# Minibinder design against RuvA

A lysine on a helix of the target marks this site, which also takes in a small nonpolar surface, a proline-bearing loop and a glycine-rich loop followed by more lysines. The target was the Holliday junction DNA helicase RuvA from Lactobacillaceae, possibly a single domain of it.

Target sequence: MYEFMDGKVVEVTPAYIVLLVNGIGYLIYTADPYRFEVDQDRTVRVYIYQAVSDSAMLLYGFYESADKKLFEKLINVSGIGPKSALAILAGKDRGGLISAINNKDVKFLTRFPGVGKKLRSRLSWIFKEKWRI

Starting binder, 63 residues: SRALRIVDRLSHAGYEFIIAAYNMERRGEISERTRERLVQIASRFLDELDDLEDYLEALEANQ

The two are predicted to dock like this:
């Protein structure tokens, strides 16, 4: 499993980047792709989560290791997959999410924007599983 | 089932769209109001996929 990749950013899109590593362009989904800049003279480290499913093998990437750790905590909750966790982290209120979890603010969690109703319901149950960030 | 796998792929596309909408707003390519509307529409799409998933799971459980 890849922990990180060191490479050069060759493409940035609203939902992913392409990282060039030893002649291979890796497509990496990320919550905040515009923290990266296209620059073939600069090597950057991207923290990686590799997801393997029946239908795909996908790479998820993070600018900081702390972002990867938060992502990993989200996907360990049953019913939260990698794409939905990334959408949660892409939302403007990431700090509000962390605060809501630490303060057990169920109302904030049940109304978190940009997710389906099943996931909104599961966010309200996080405290019953004693989930911690 | 094949139908549930298709629903799963549609959900992935919905979440990717939402990620893109937030990031287009951050870049100034769309307004906050436009991003709010796009995310609202995508959230309703995901809600319908959740209902479809439930219906398909119930059908399979009765077989």
């Amino acid at each position: 499993m890849y922990e990180f990749m060191d490479g050069k950013v060759v493409e940035v899109t609203p939902a992913y980047i392409v990282l060039l590593v030893n002649g291979i362009g890796y497509l990496i989904y990320t919550a905040d792709p515009y923290r990266f800049e296209v620059d073939q003279d600069r090597t950057v480290r991207v923290y990686i989560y590799q997801a393997v499913s029946d239908s795909a093998m996908l790479l998820y990437g993070f600018y900081e290791s702390a972002d990867k750790k938060l992502f990993e905590k989200l996907i360990n909750v049953s019913g939260i997959g990698p794409k939905s966790a990334l959408a949660i982290l892409a939302g403007k209120d990431r700090g509000g999410l962390i605060s809501a979890i630490n303060n057990k603010d169920v109302k904030f969690l049940t109304r978190f924007p940009g997710v389906g109703k099943k996931l909104r319901s599961r966010l309200s149950w996080i405290f019953k599983e004693k989930w911690r960030i | 089932s094949r139908a549930l796998r298709i629903v799963d792929r549609l959900s992935h596309a919905g979440y990717e769209f939402i990620i893109a909408a937030y990031n287009m707003e951050r870049r100034g390519e769309i307004s906050e109001r436009t991003r709010e509307r796009l995310v609202q529409i995508a959230s309703r799409f995901l809600d319908e996929l959740d209902d479809l998933e439930d219906y398909l799971e119930a059908l399979e459980a009765n077989q």

All structures were computed, and effects on binding were judged in silico from a model's scoring of the interface, not measured.

The starting binder's first helix ran from that lysine, the target's Lys83, past Leu86, Ala87 and Ala90 to Pro14. Its second helix faced the target from Gly114 to Lys118. Each variant added binder mutations to the best design so far and was compared with it.

## Ala20Ser/Ser43Thr

Ala20Ser/Ser43Thr was far inferior by the score and was dropped. Ala20, on the first helix, had rested against the target's Pro14, while Ser43, on the second, had hydrogen-bonded to the backbone of the target's Gly114. The variant could not be placed reliably, leaving no new contacts to interpret.

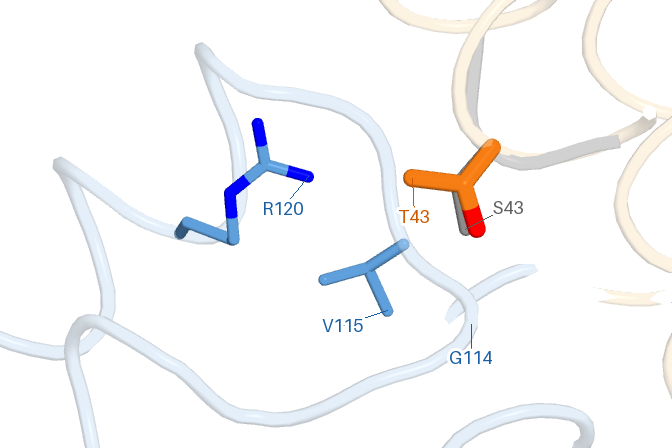
Ser43Thr is overlaid on the earlier pose near the target's Gly114, Val115 and Arg120, with the old side chain gray, the new one orange and target residues blue. The close-ups each come from a single predicted structure, whose polar contacts are dashed; the text counts only contacts that most of the models share.

## Ser43Thr

Ser43Thr alone left predicted affinity about unchanged and was not adopted. Threonine retains a hydroxyl, and the hydrogen bond to the target's Gly114 backbone survived. This suggested that the previous loss came from Ala20Ser, alone or in combination.

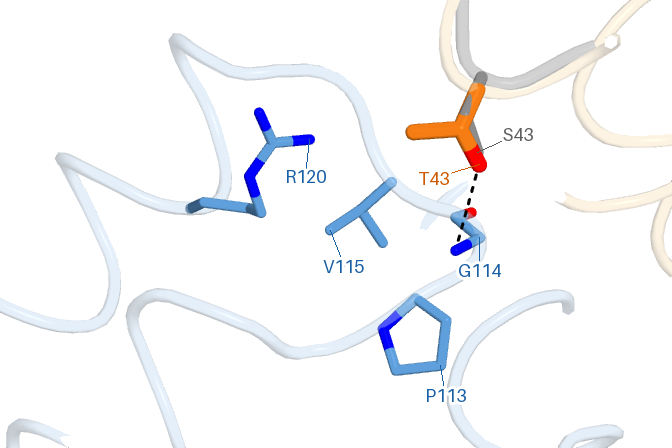
Ser43Thr is shown beside the target's Pro113, Gly114 and Val115.

## His12Asp/Ser43Tyr

His12Asp/Ser43Tyr outperformed the starting design in silico, and both mutations were carried forward. On the first helix, Asp12 lay against the target's Lys83, as histidine had. Tyr43 replaced serine's hydrogen bond with packing across the target's Gly114, Val115, Gly116 and Leu119, although the binder's Tyr15 lost its hold on that loop. Glycines leave backbone exposed for a flat ring to cover, which may have helped, but neither mutation was tested alone.

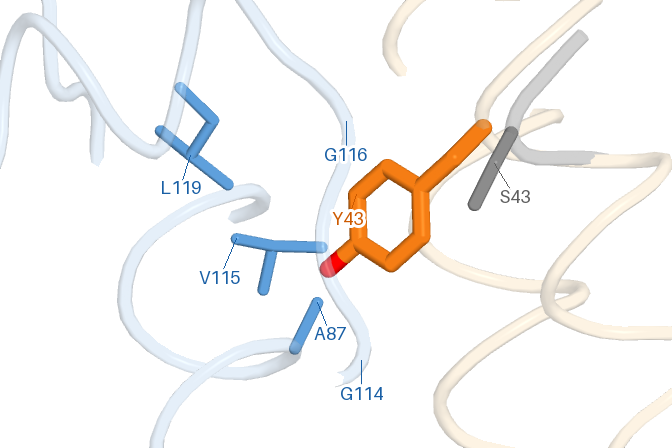
Ser43Tyr is shown with the target's Gly114, Val115, Gly116 and Leu119.

## Tyr15Trp/Glu16Arg

A large reduction in affinity was expected from Tyr15Trp/Glu16Arg, which was discarded. Both positions lie on the first helix. Tryptophan kept tyrosine's contacts with the target's Lys83, Ser84 and Ala87. Arg16 lay against the target's Tyr29, giving up glutamate's salt bridge to Lys83, though the binder's Asp12 formed one instead. The bulkier ring or the positive charge near a lysine could have been responsible.

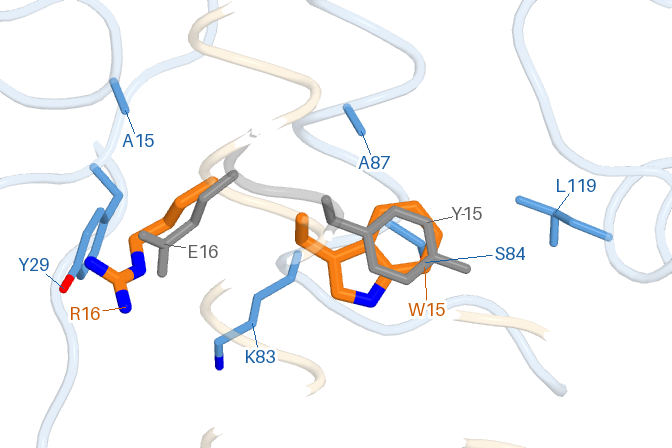
Tyr15Trp/Glu16Arg is shown with the target's Tyr29, Lys83, Ser84 and Ala87.

## Tyr15Arg

Tyr15Arg badly underperformed in silico and was rejected. The tyrosine ring had covered the target's Lys83, Ser84 and Ala87, and with arginine no dependable pose emerged. A flexible, positive side chain was probably a poor substitute for a well-fitted ring beside a lysine.

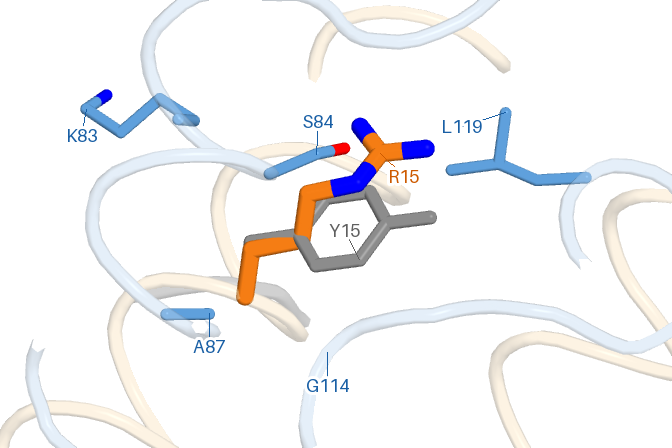
Tyr15Arg is shown near the target's Lys83, Ser84 and Ala87.

## Asp12His/Glu16Met

Asp12His/Glu16Met was expected to enhance affinity and became the best design so far. The restored His12 still touched the target's Lys83 and now packed against and hydrogen-bonded to Tyr29. Met16 exchanged glutamate's salt bridge for contacts with the target's Ala15 and Tyr29, while the binder's Asp8 took over pairing with Lys83. Covering nonpolar surface without leaving the lysine unpaired plausibly explained the joint gain.

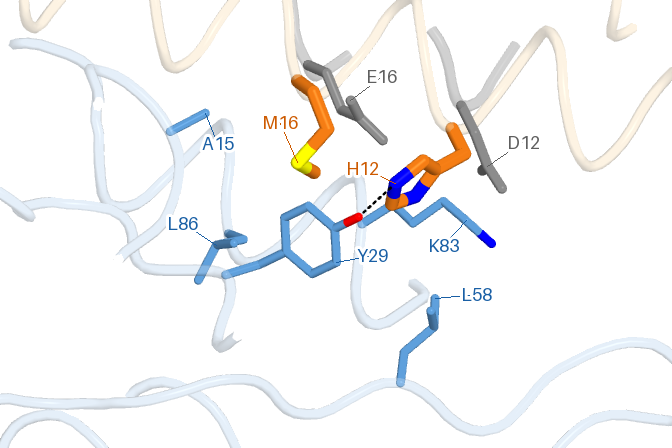
Asp12His/Glu16Met is shown with the target's Ala15, Tyr29 and Lys83.

## Ile18Lys/Asp54Leu

By the score, Ile18Lys/Asp54Leu was far inferior, and it was set aside. Ile18, on the first helix, had only grazed the target's Ala87, and Asp54, on the second, had no persistent partner. The variant's pose was uncertain, and these sparse contacts did not explain the loss. Both mutations did make the binder more positive against a lysine-rich site.

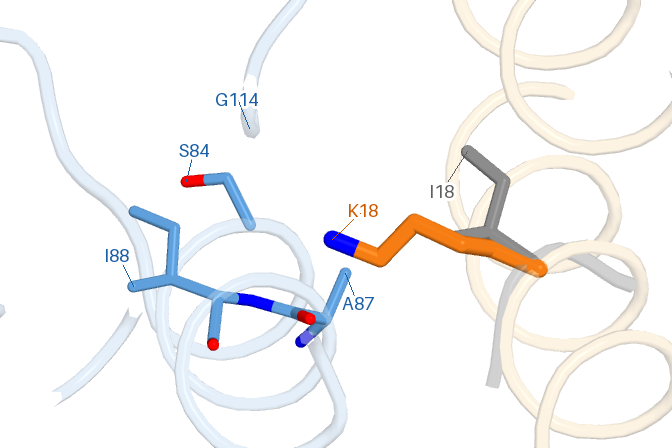
Ile18Lys is overlaid on the earlier pose near the target's Ser84, Ala87 and Ile88.

## Ala20Leu/Glu25Ile

Ala20Leu/Glu25Ile was expected to reduce affinity sharply and was not kept. Ala20 had touched the target's Pro14, and Glu25, further along the first helix, had formed a salt bridge with the target's Lys92. No trustworthy pose resulted. Leucine may have crowded the proline, and isoleucine could not supply the lost charge.

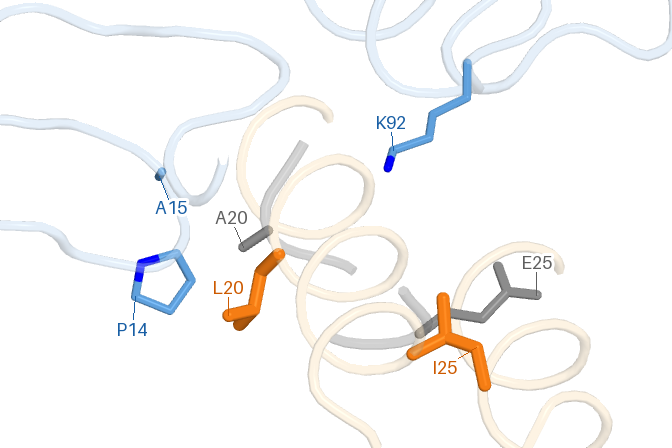
Ala20Leu/Glu25Ile is shown with the target's Pro14, Ala15 and Lys92.

## Tyr15Phe/Ala20Phe

In silico, Tyr15Phe/Ala20Phe underperformed by a wide margin and was dropped. Phe15, lacking the hydroxyl, kept the target's Lys83 and Ser84 but lost Ala87, while Phe20 still met Pro14. The binder's Asp8 and His12 lost their polar links to Lys83 and Tyr29, respectively, hinting that one or both mutations had disturbed the seating of the helix.

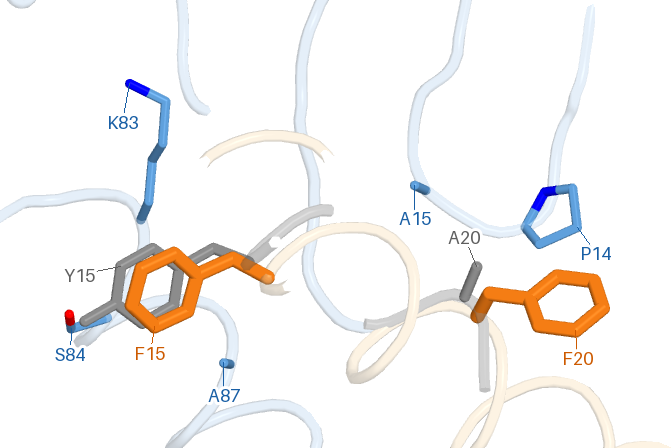
Tyr15Phe/Ala20Phe is shown with the target's Pro14, Lys83, Ser84 and Ala87.

## Tyr43Gln

Tyr43Gln was inferior by the score, so tyrosine stayed. In the best design so far, Tyr43 hydrogen-bonded to the target's Gly114 backbone and packed against Val115 and Gly116. Glutamine bonded to the backbone of both Gly114 and Val115 but lost the packing. Covering this loop apparently mattered more than an extra hydrogen bond.

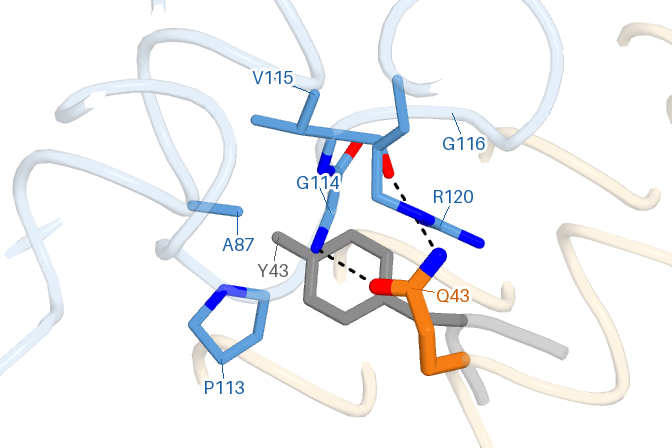
Tyr43Gln is shown beside the target's Gly114, Val115 and Gly116.

## Ala20Leu/Asp47Asn

For Ala20Leu/Asp47Asn, the expected reduction in affinity was large, and neither mutation was retained. Leu20 still touched the target's Pro14, but the binder's Asn23 lost its packing there and Ile19 lost the target's Ala15, consistent with crowding. On the second helix, Asp47 had lain against the target's Lys118, whereas neutral asparagine merely brushed Gly114.

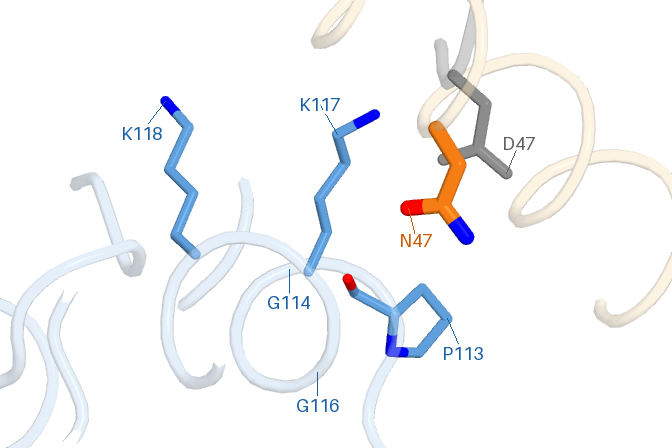
Asp47Asn is shown near the target's Gly114, Lys117 and Lys118.

## Ala20Asn/Glu25Ile

Ala20Asn/Glu25Ile proved far inferior by the score and was discarded. Asn20 stayed against the target's Pro14, while Ile25 touched Lys92 without glutamate's salt bridge. The binder's Asp8, His12 and Met16 also lost interactions. Either a polar amide against the proline ring or the missing charge pair could have contributed.

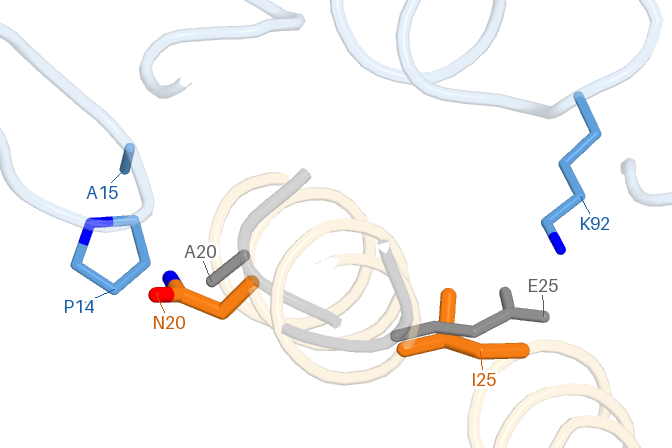
Ala20Asn/Glu25Ile is shown with the target's Pro14, Ala15 and Lys92.

## Asp8Tyr/Tyr15Leu

Asp8Tyr/Tyr15Leu greatly underperformed the best design so far in silico and was rejected. It removed both the first helix's salt bridge to the target's Lys83 and the ring covering Lys83, Ser84 and Ala87. The model found no convincing pose, perhaps because two grips on the same lysine changed at once.

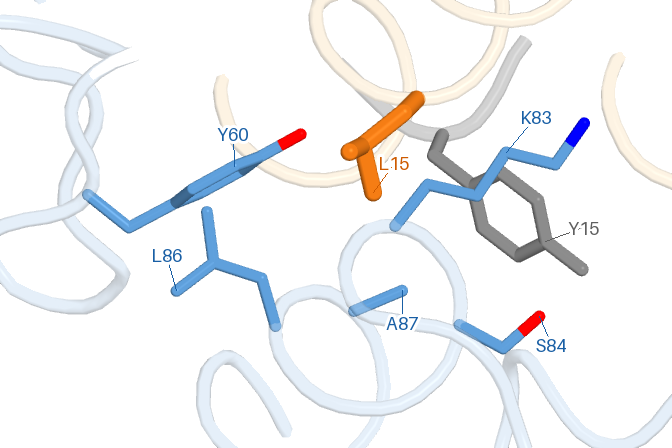
Tyr15Leu is shown near the target's Lys83, Ser84 and Ala87.

## Ile19Val

Ile19Val was superior by the score and was carried forward. In the middle of the first helix, valine kept isoleucine's contacts with the target's Ala15, Leu86, Ala87 and Ala90 despite having one carbon fewer. The binder's His12 switched its hydrogen bond from the target's Tyr29 to Tyr60 and gained Leu58, while the binder's Ser11 reached Lys83. The smaller side chain may have let the helix settle more comfortably.

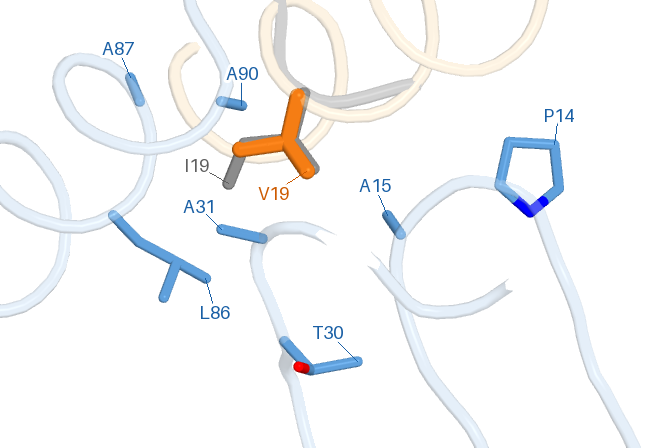
Ile19Val is shown among the target's Ala15, Leu86, Ala87 and Ala90.

## Glu25Asp/Arg35His

Reduced affinity was expected for Glu25Asp/Arg35His, and it was not adopted. Glu25 had paired with the target's Lys92, and Arg35, on the second helix, had packed against that lysine despite their like charges. Neither replacement held a lasting contact. Aspartate was probably too short, and any relief from repulsion evidently did not compensate.

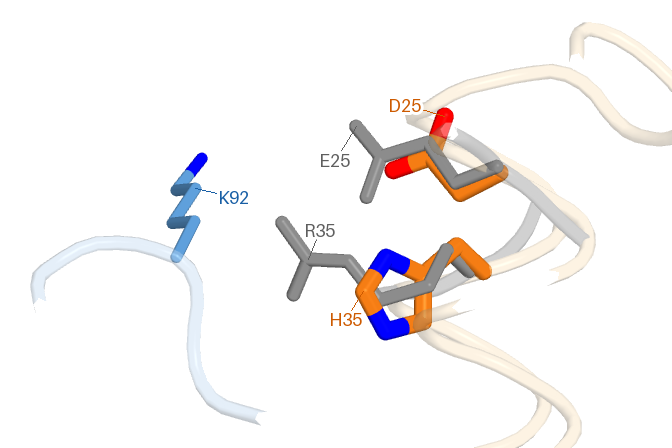
Glu25Asp/Arg35His is shown with the target's Lys92.

## Asp47His

Asp47His underperformed in silico, so aspartate remained. Asp47 had only lightly touched the target's Gly116, Lys117 and Lys118, and histidine found no regular partner. The binder's Tyr43 and Asp50 also lost packing on Gly116 and Lys118, respectively. A negative charge may help near these lysines even without a firm salt bridge.

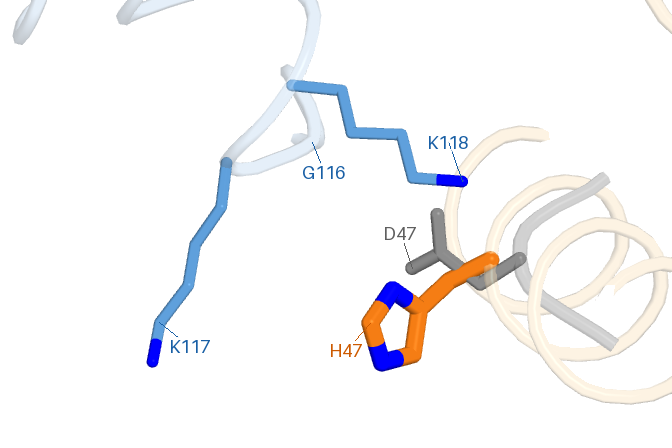
Asp47His is shown near the target's Gly116, Lys117 and Lys118.

## Ile18Ala/Tyr43Val

The score rated Ile18Ala/Tyr43Val inferior, and it was dropped. Ile18 had packed against the target's Ala87, whereas alanine only skimmed Gly114. Val43 touched Gly114 in place of tyrosine's Val115 and Gly116. Both smaller side chains probably covered less surface, though their shares of the loss could not be separated.

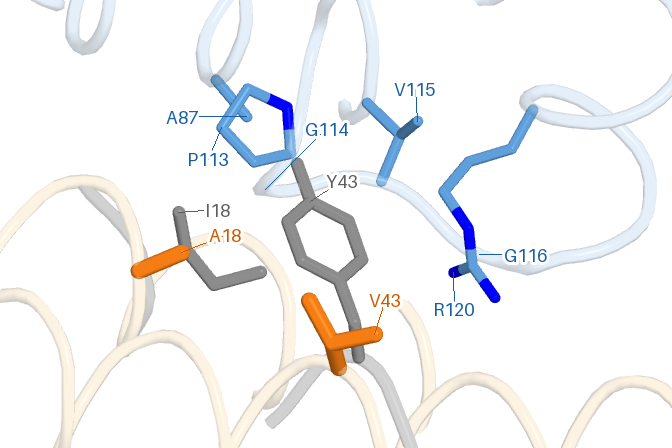
Ile18Ala/Tyr43Val is shown with the target's Ala87, Gly114, Val115 and Gly116.

## The resulting design

The best design overall carried Glu16Met/Ile19Val/Ser43Tyr, with His12 back as it began. It was far superior to the start by the score, and its interface was predicted with confidence.

Final sequence: SRALRIVDRLSHAGYMFIVAAYNMERRGEISERTRERLVQIAYRFLDELDDLEDYLEALEANQ

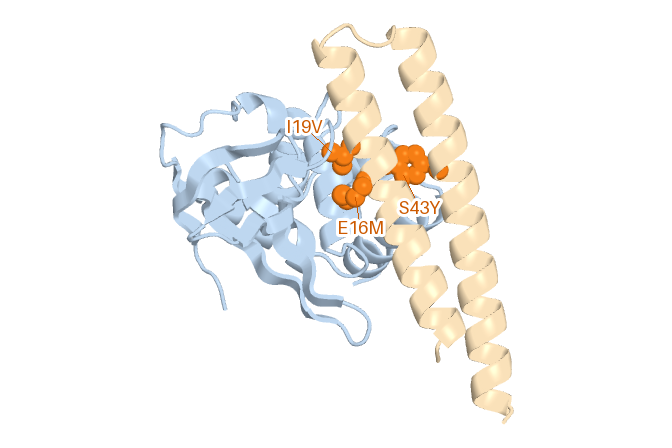
The final complex is shown with the target pale blue, the binder pale orange and side chains that differ from the start as orange spheres.

## What the target wants from a binder

The predictions favored a closely fitted first helix. Around the target's Lys83, they favored Asp8 for charge pairing, His12 for packing and a hydrogen bond to the target's Tyr60, and Tyr15 and Met16 for cover. Valine was preferred to isoleucine at binder position 19, against the target's Leu86, Ala87 and Ala90, with Ile18 alongside and Ala20 facing the target's Pro14. The binder's Asn23 and Arg26 made backbone hydrogen bonds in both the starting and final models but were never varied.

Elsewhere, the predictions favored a tyrosine ring at binder position 43 over the target's glycine-rich loop, glutamate at 25 to reach the target's Lys92, and aspartate at 47 near the target's Lys117 and Lys118.

They disfavored removing those acidic groups or replacing Tyr15 or Ala20. Every variant that changed either of the latter two fared far worse in silico, although among those substitutions only Tyr15Arg was tested alone.